# Editing a minibinder against a nuclear transport factor 2 family protein

The target is a nuclear transport factor 2 family protein from a Gammaproteobacteria bacterium.

Target sequence: MSDAQDIKNTIKLYFDSMFESDPDKARAAFHREAKITGYTADGLIEMTVIEFAGFIASQPSAKAAGAEPFLETVWLNIAGDTAVALIRDDYIGNRYLDTLSLLKCENKWLIYNKLFHIEGPAK

Starting binder, the first reference: ESFFFFYFFASLPGKSEKQVKKEFKYFVKRVFKRAEEKGFSKEEIEEIYNFMLKQFKKYLKKREEKQ

All structures here are computed models, and every binding outcome is a prediction drawn from them rather than a measurement.

1. The first candidate carries Phe51Tyr. Phe51, on the binder's third helix, rests against the target's Ile45, Met47 and Glu51. If this edit is introduced, binding is predicted to weaken sharply, and the model finds no reliable pose. Tyrosine adds only a hydroxyl, so this largely nonpolar site probably lacks room or a partner for it.

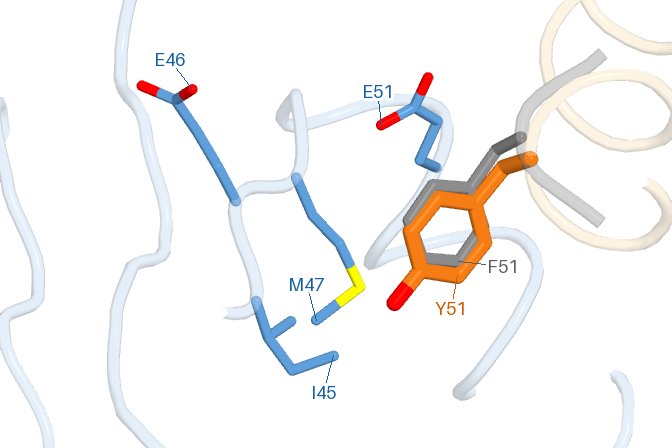
Phe51Tyr beside target Ile45, Met47 and Glu51, with the old side chain gray, the new one orange and target residues blue. These views use one predicted model apiece and draw its polar contacts as dashes; the text follows the consensus of the predictions, so the two can differ.

2. This candidate combines Phe5Arg, Val31Ala, Glu44Gln and Glu47Pro. Phe5 and Val31 graze the target's Phe55 and Ser58, respectively. Glu44 forms a salt bridge with target Arg27, and Glu47 hydrogen-bonds to target Thr48. If we introduce these edits, we expect far looser binding. No dependable pose emerges. Proline inside the third helix and the lost charge pair are both plausible causes.

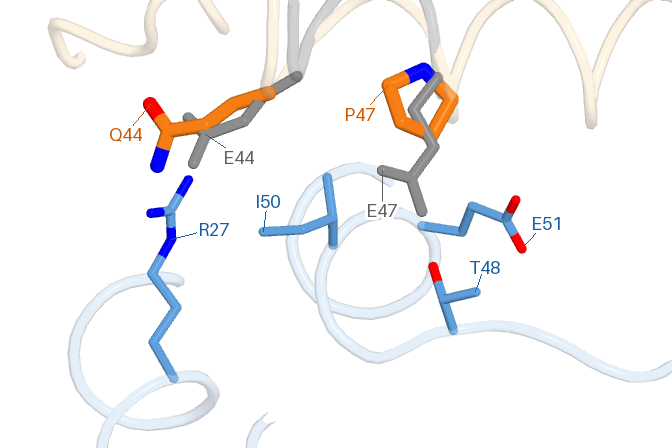
Glu47Pro and Glu44Gln laid onto the reference pose, near target Arg27, Thr48, Ile50 and Glu51.

3. The edits are Phe4Asn, Tyr7Ala, Tyr59Lys and Lys62Ile. Phe4 leans on target Phe55, Lys62 hydrogen-bonds to the backbone of target Asp42, and neither tyrosine has a steady contact. Predicted engagement of the target intensifies, and this candidate becomes the reference. Asn4 touches the target's Phe55 and Gln59, Ile62 lies against its Asp42, and Lys59 forms a salt bridge with that aspartate. The new charge pair may help, but the edits are not tested separately.

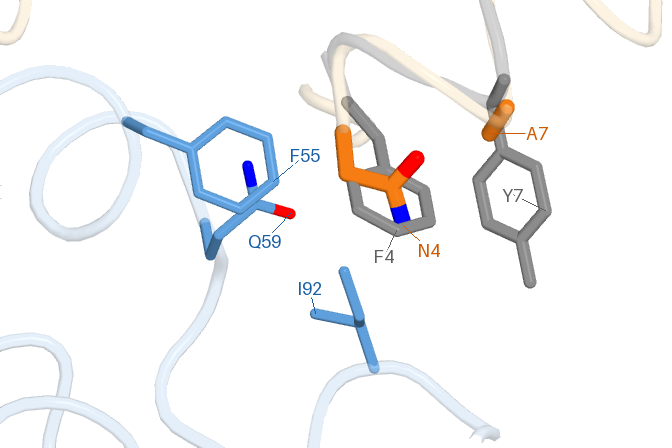
Phe4Asn and Tyr7Ala with target Phe55, Gln59 and Ile92.

4. Glu44Lys, Glu47Ile, Phe51Ile and Lys59Glu all fall on the third helix, at residues that meet the target's Arg27, Thr48, Met47 and Asp42, respectively. Relative to the reference, they make a far poorer predicted binder, with no convincing pose. Both charge reversals would turn attraction into repulsion, and the ring at binder position 51 is gone, so the blame cannot be assigned.

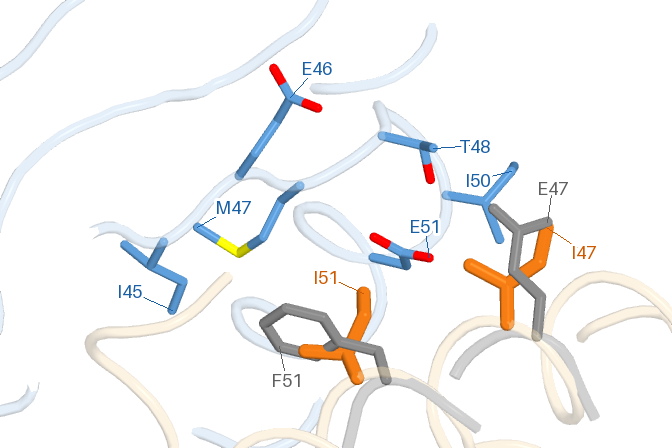
Phe51Ile and Glu47Ile laid onto the reference pose, near target Ile45, Met47, Thr48, Ile50 and Glu51.

5. Arg34Lys alters a second-helix residue that lies against target Ala57 and Ser58 and hydrogen-bonds to the Ser58 backbone. The predicted change in binding is negligible, so the reference stays. Lys34 still touches Ser58 but loses the hydrogen bond, suggesting that another long, positive side chain can serve without it.

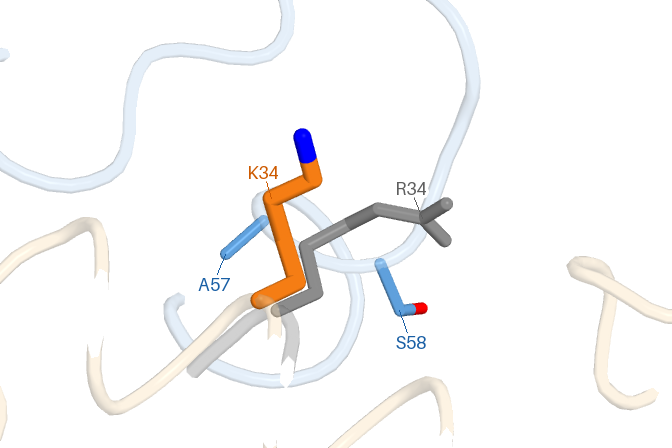
Arg34Lys beside target Ala57 and Ser58.

6. Phe51Met replaces the ring that sits on the target's Ile45, Met47 and Glu51. If this edit is introduced, modeled binding weakens greatly. Met51 keeps the latter two contacts but loses Ile45. Together with the tyrosine result, this suggests that the site needs both the shape and the nonpolar character of phenylalanine.

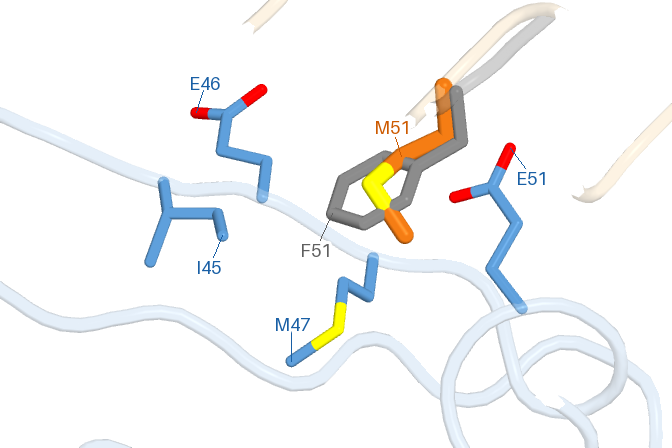
Phe51Met with target Ile45, Glu46, Met47 and Glu51.

7. This candidate carries Ser2Gly, Phe5Lys, Glu47Gln and Lys58Glu. On the target, Ser2 brushes Ser58 and Pro60, Phe5 rests on Phe55, Glu47 bonds to Thr48 near the like-charged Glu51, and Lys58 bonds to the backbone of Asp42 and Leu44. If we introduce these edits, we expect looser binding. Gln47 gains a hydrogen bond to target Glu51, but Lys5 and Glu58 make no steady contact and the pose shifts. The losses probably outweigh any relief of repulsion.

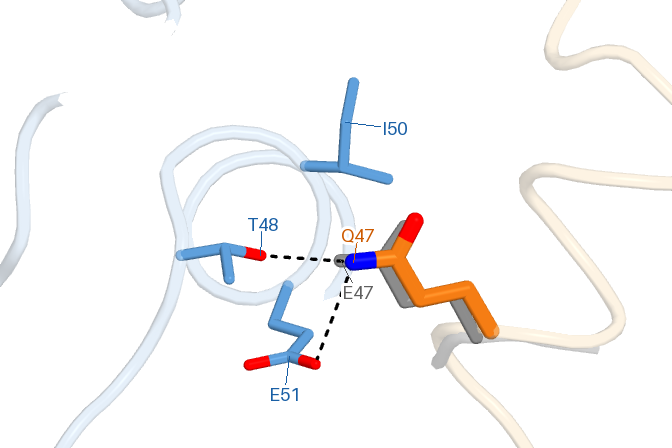
Glu47Gln beside target Thr48, Ile50 and Glu51.

8. Ala35Leu enlarges a second-helix residue that has no steady target contact. Predicted engagement strengthens, and this candidate becomes the reference. Leu35 settles against Gly54 in a target helix. Glycine has no side chain, so leucine probably fills a hollow that alanine cannot reach.

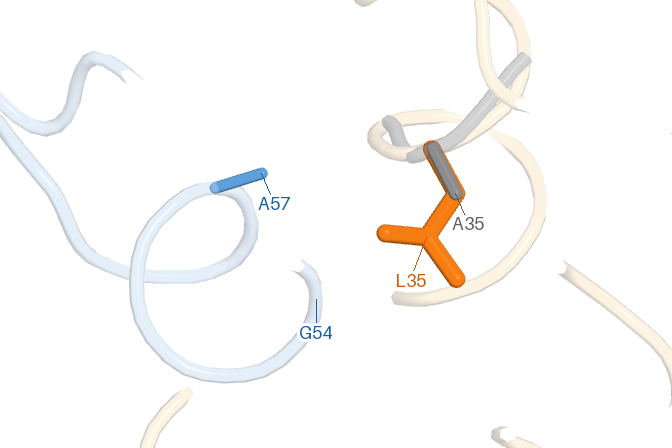
Ala35Leu beside target Gly54 and Ala57.

9. Lys58Arg changes the third-helix residue that hydrogen-bonds to the backbone of target Asp42 and Leu44. Relative to the reference, the result is an equivalent predicted binder, and it is not kept. Arg58 preserves those bonds and also touches target Gly43. Either positive side chain seems able to supply the backbone carbonyls with a donor.

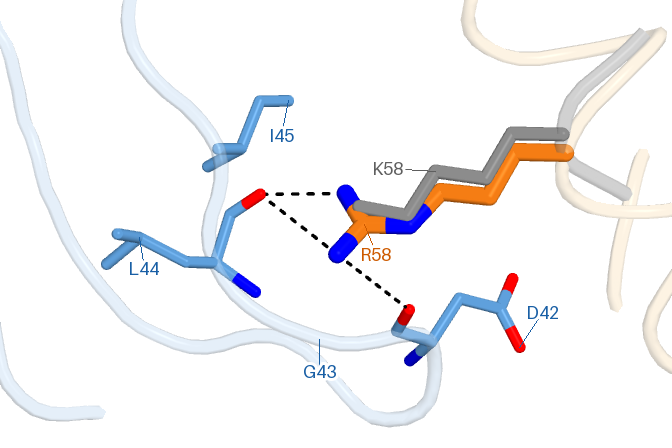
Lys58Arg with target Asp42, Gly43, Leu44 and Ile45.

10. Tyr26Ser removes a second-helix ring with no lasting target contact. The predicted change in binding is essentially nil, and the reference stays. Ser26 also makes no steady contact, which probably explains why such a large change in size matters so little.

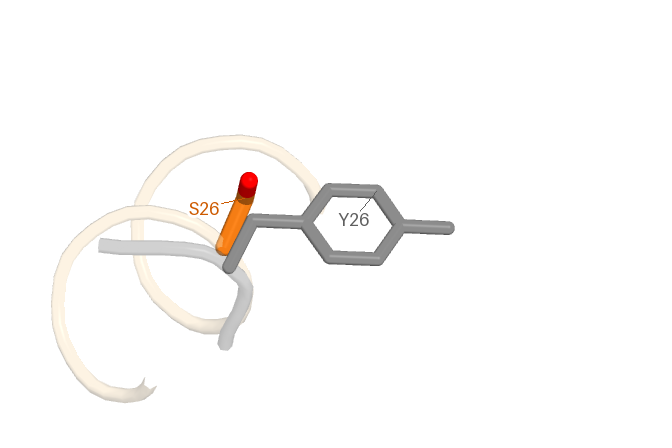
Tyr26Ser, with no target residue close enough to draw.

11. The edits are Glu1Tyr, Phe5Met, Glu44Gly and Ile62His. On the target, Glu1 skims Pro60, Phe5 lies against Ile45 and Phe55, Glu44 pairs with Arg27, and Ile62 touches Asp42. If these are introduced, binding is predicted to weaken markedly. Met5 only grazes Phe55, the other new residues have no steady contact, and binder Glu47 loses its bond to target Thr48. Glycine may both remove an anchor and loosen the third helix, though its effect is not isolated.

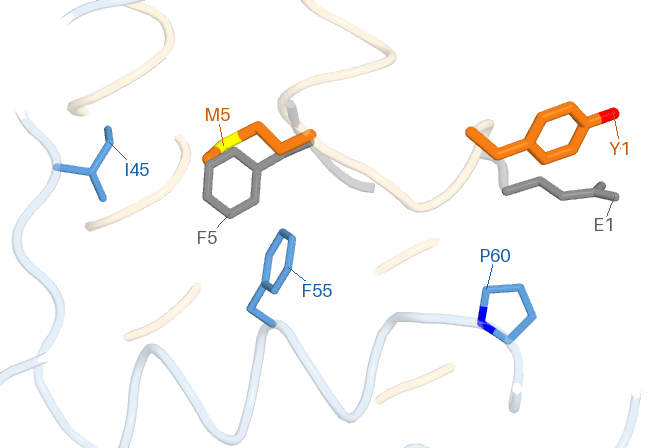
Phe5Met and Glu1Tyr near target Ile45, Phe55 and Pro60.

12. Arg34Tyr replaces a side chain that, in this reference, hydrogen-bonds to the backbone of target Ala57 and Gln59. If we introduce it, we expect looser binding. Tyr34 still bonds to Ala57, but binder Lys38 loses its hold on target Ser21 and Ala57. A stiff, neutral ring may fit here less well than a flexible, positive chain.

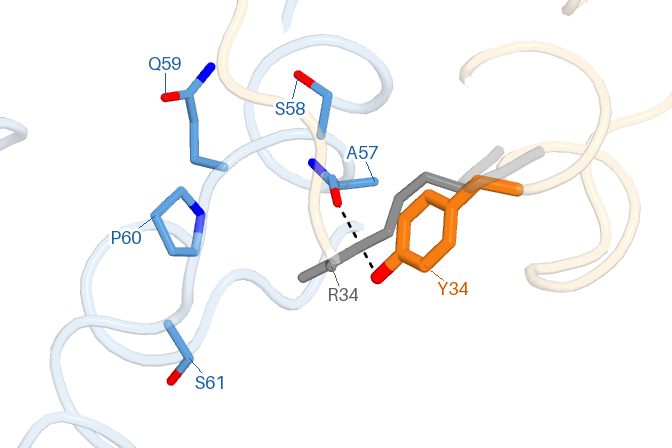
Arg34Tyr beside target residues Ala57 through Ser61.

13. Arg34Pro edits the same arginine, with its bonds to target Ala57 and Gln59. Predicted engagement wanes steeply. Pro34 has no steady contact, and binder Lys38 again loses target Ser21. Proline lacks the amide hydrogen that a helix uses, so it probably distorts the second helix as well as shortening the reach.

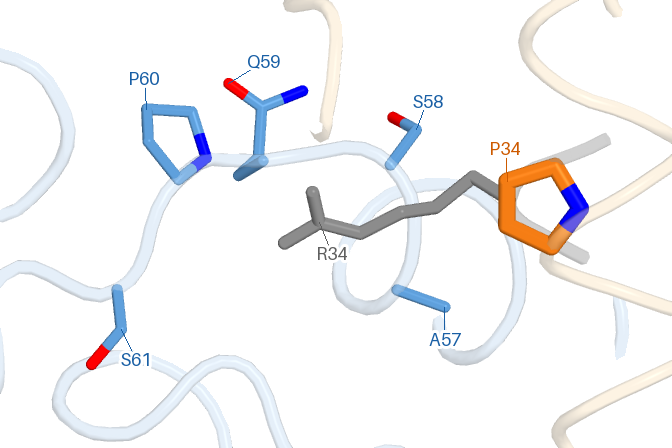
Arg34Pro beside target residues Ala57 through Ser61.

14. This candidate combines Phe9Tyr, Lys38Ser, Phe51Tyr and Lys59Val. On the target, Phe9 brushes Asp42, Lys38 meets Ser21 and Ala57, Phe51 covers Ile45, Met47 and Glu51, and Lys59 pairs with Asp42. Relative to the reference, this is a far poorer predicted binder, without a reliable pose. Phe51Tyr alone does the same to the starting design, so it may be sufficient here.

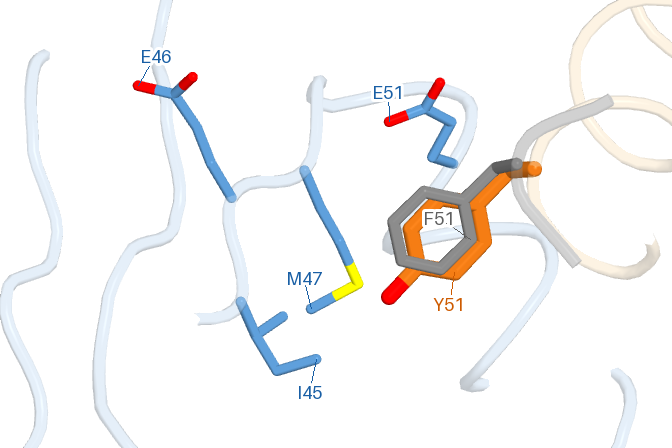
Phe51Tyr with target Ile45, Glu46, Met47 and Glu51.

15. Leu35Arg changes the residue lying on target Gly54. The predicted change in binding is a large decrease. Arg35 hydrogen-bonds to the Gly54 backbone and touches target Ser58, while binder Arg34 loses its bonds to the target backbone. The spot appears to prefer nonpolar filling, and a second arginine may crowd or repel its neighbor.

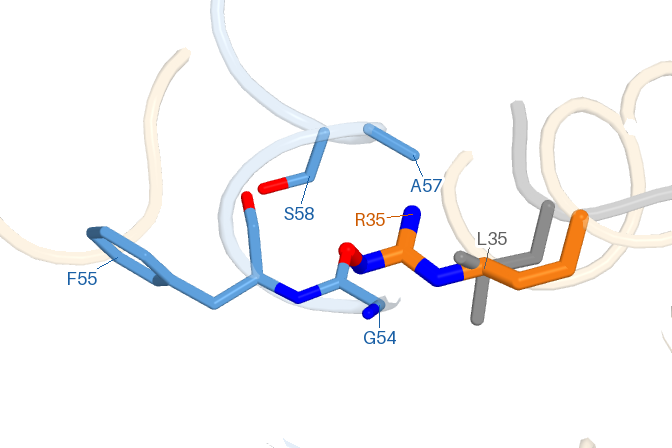
Leu35Arg with target Gly54, Phe55, Ala57 and Ser58.

16. Ile62Lys restores the starting residue where isoleucine touches target Asp42. If it is introduced, predicted binding stays about the same, as does the reference. Lys62 only skims the target loop from Ala41 to Gly43. This suggests that the gain in candidate 3 owes more to its other edits.

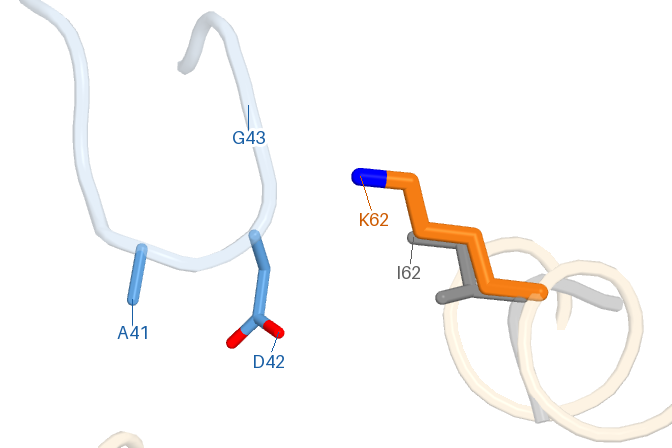
Ile62Lys beside target Ala41, Asp42 and Gly43.

17. Phe3Leu sits in the binder's opening loop, where Phe3 rests on target Ser58 and uses its backbone to hydrogen-bond to Ser58 and Gln59. If we introduce it, we expect tighter binding, and this candidate becomes the reference. Leu3 keeps similar contacts, now bonding backbone to backbone with Ser58, while binder Ser2 gains target Gln59 and Pro60. Some contacts elsewhere are lost, but the smaller side chain may let the loop seat better.

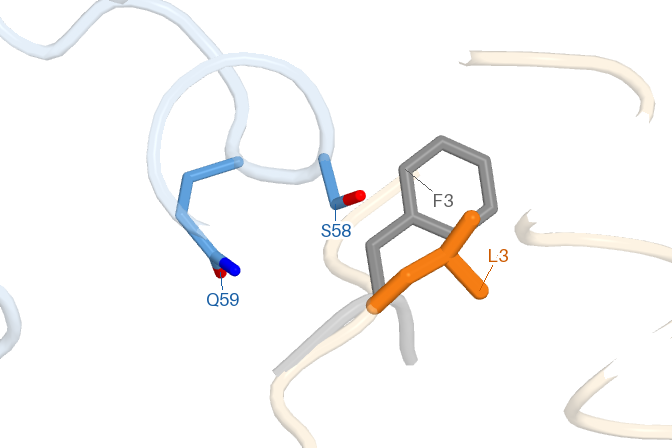
Phe3Leu beside target Ser58 and Gln59.

18. Phe6Asn replaces a first-helix ring lying against the target's Thr40, Ile45 and Phe55. Predicted engagement wanes. Asn6 merely brushes target Ile92, and the binder's opening loop loses contacts with target Ser58, Gln59 and Pro60. A small polar group probably cannot cover this largely nonpolar patch or steady the neighboring loop.

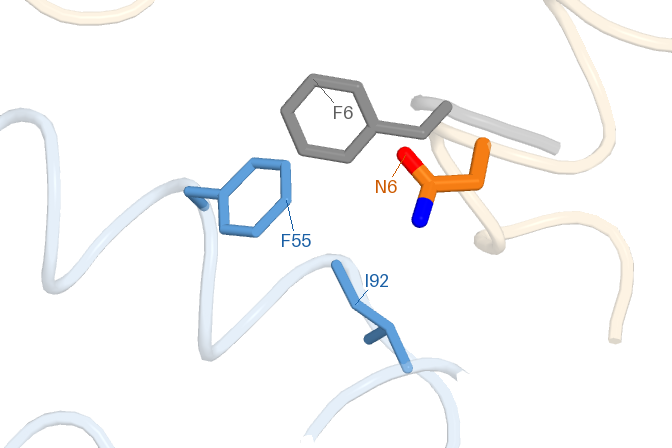
Phe6Asn near target Phe55 and Ile92, with the old binder laid onto the new pose.

19. Ala10Glu adds a charge at a first-helix position with no steady target contact. Relative to the reference, it makes an equivalent predicted binder and is not kept. Glu10 also stays clear of the target, which probably explains the tolerance.

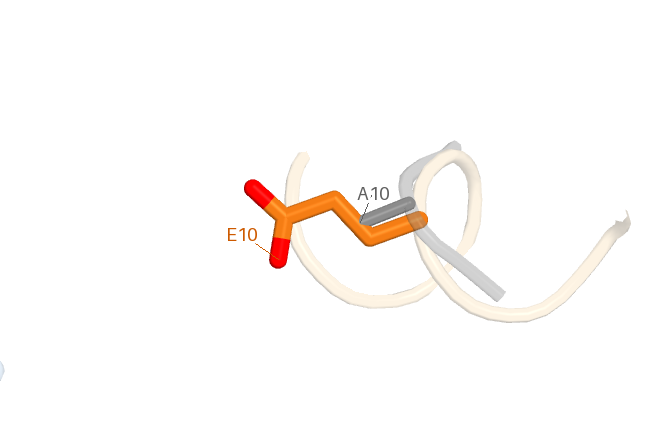
Ala10Glu, with no target residue close enough to draw.

The best design overall is candidate 17, carrying Phe3Leu, Phe4Asn, Tyr7Ala, Ala35Leu, Tyr59Lys and Lys62Ile. Its modeled interface is confident, and it is predicted to bind far better than the starting design.

Final sequence: ESLNFFAFFASLPGKSEKQVKKEFKYFVKRVFKRLEEKGFSKEEIEEIYNFMLKQFKKKLKIREEKQ

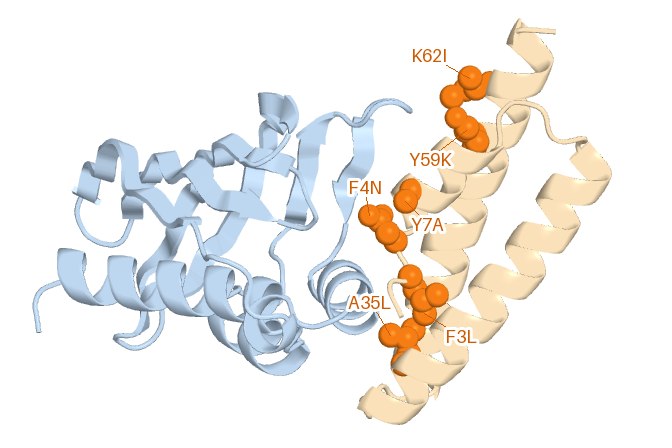
The final complex, with the target pale blue, the binder pale orange and side chains that differ from the start as orange spheres.

For this target, the predictions favor well-fitted nonpolar side chains at the heart of the interface. Binder position 51 needs phenylalanine against target Ile45, Met47 and Glu51, and position 6 prefers its ring to asparagine over target Thr40, Ile45 and Phe55. Leucine is favored at binder position 35, over target Gly54, and at position 3, beside target Ser58.

Around these, the predictions favor arginine or lysine at binder position 34, near the target's Ala57 to Gln59, and at position 58, near its Leu44 backbone. Binder Glu44 and Lys59 complement target Arg27 and Asp42, and binder Glu47 bonds to target Thr48, though the evidence for these comes only from combined edits. Binder positions 10, 26 and 62 tolerate the substitutions tried.

The predictions argue against tyrosine or methionine at binder position 51, arginine at 35, and tyrosine or proline at 34. Reversing the paired charges or putting proline or glycine in the third helix also looks risky. A new hydrogen bond is no guarantee of better predicted binding if it disturbs the surrounding fit.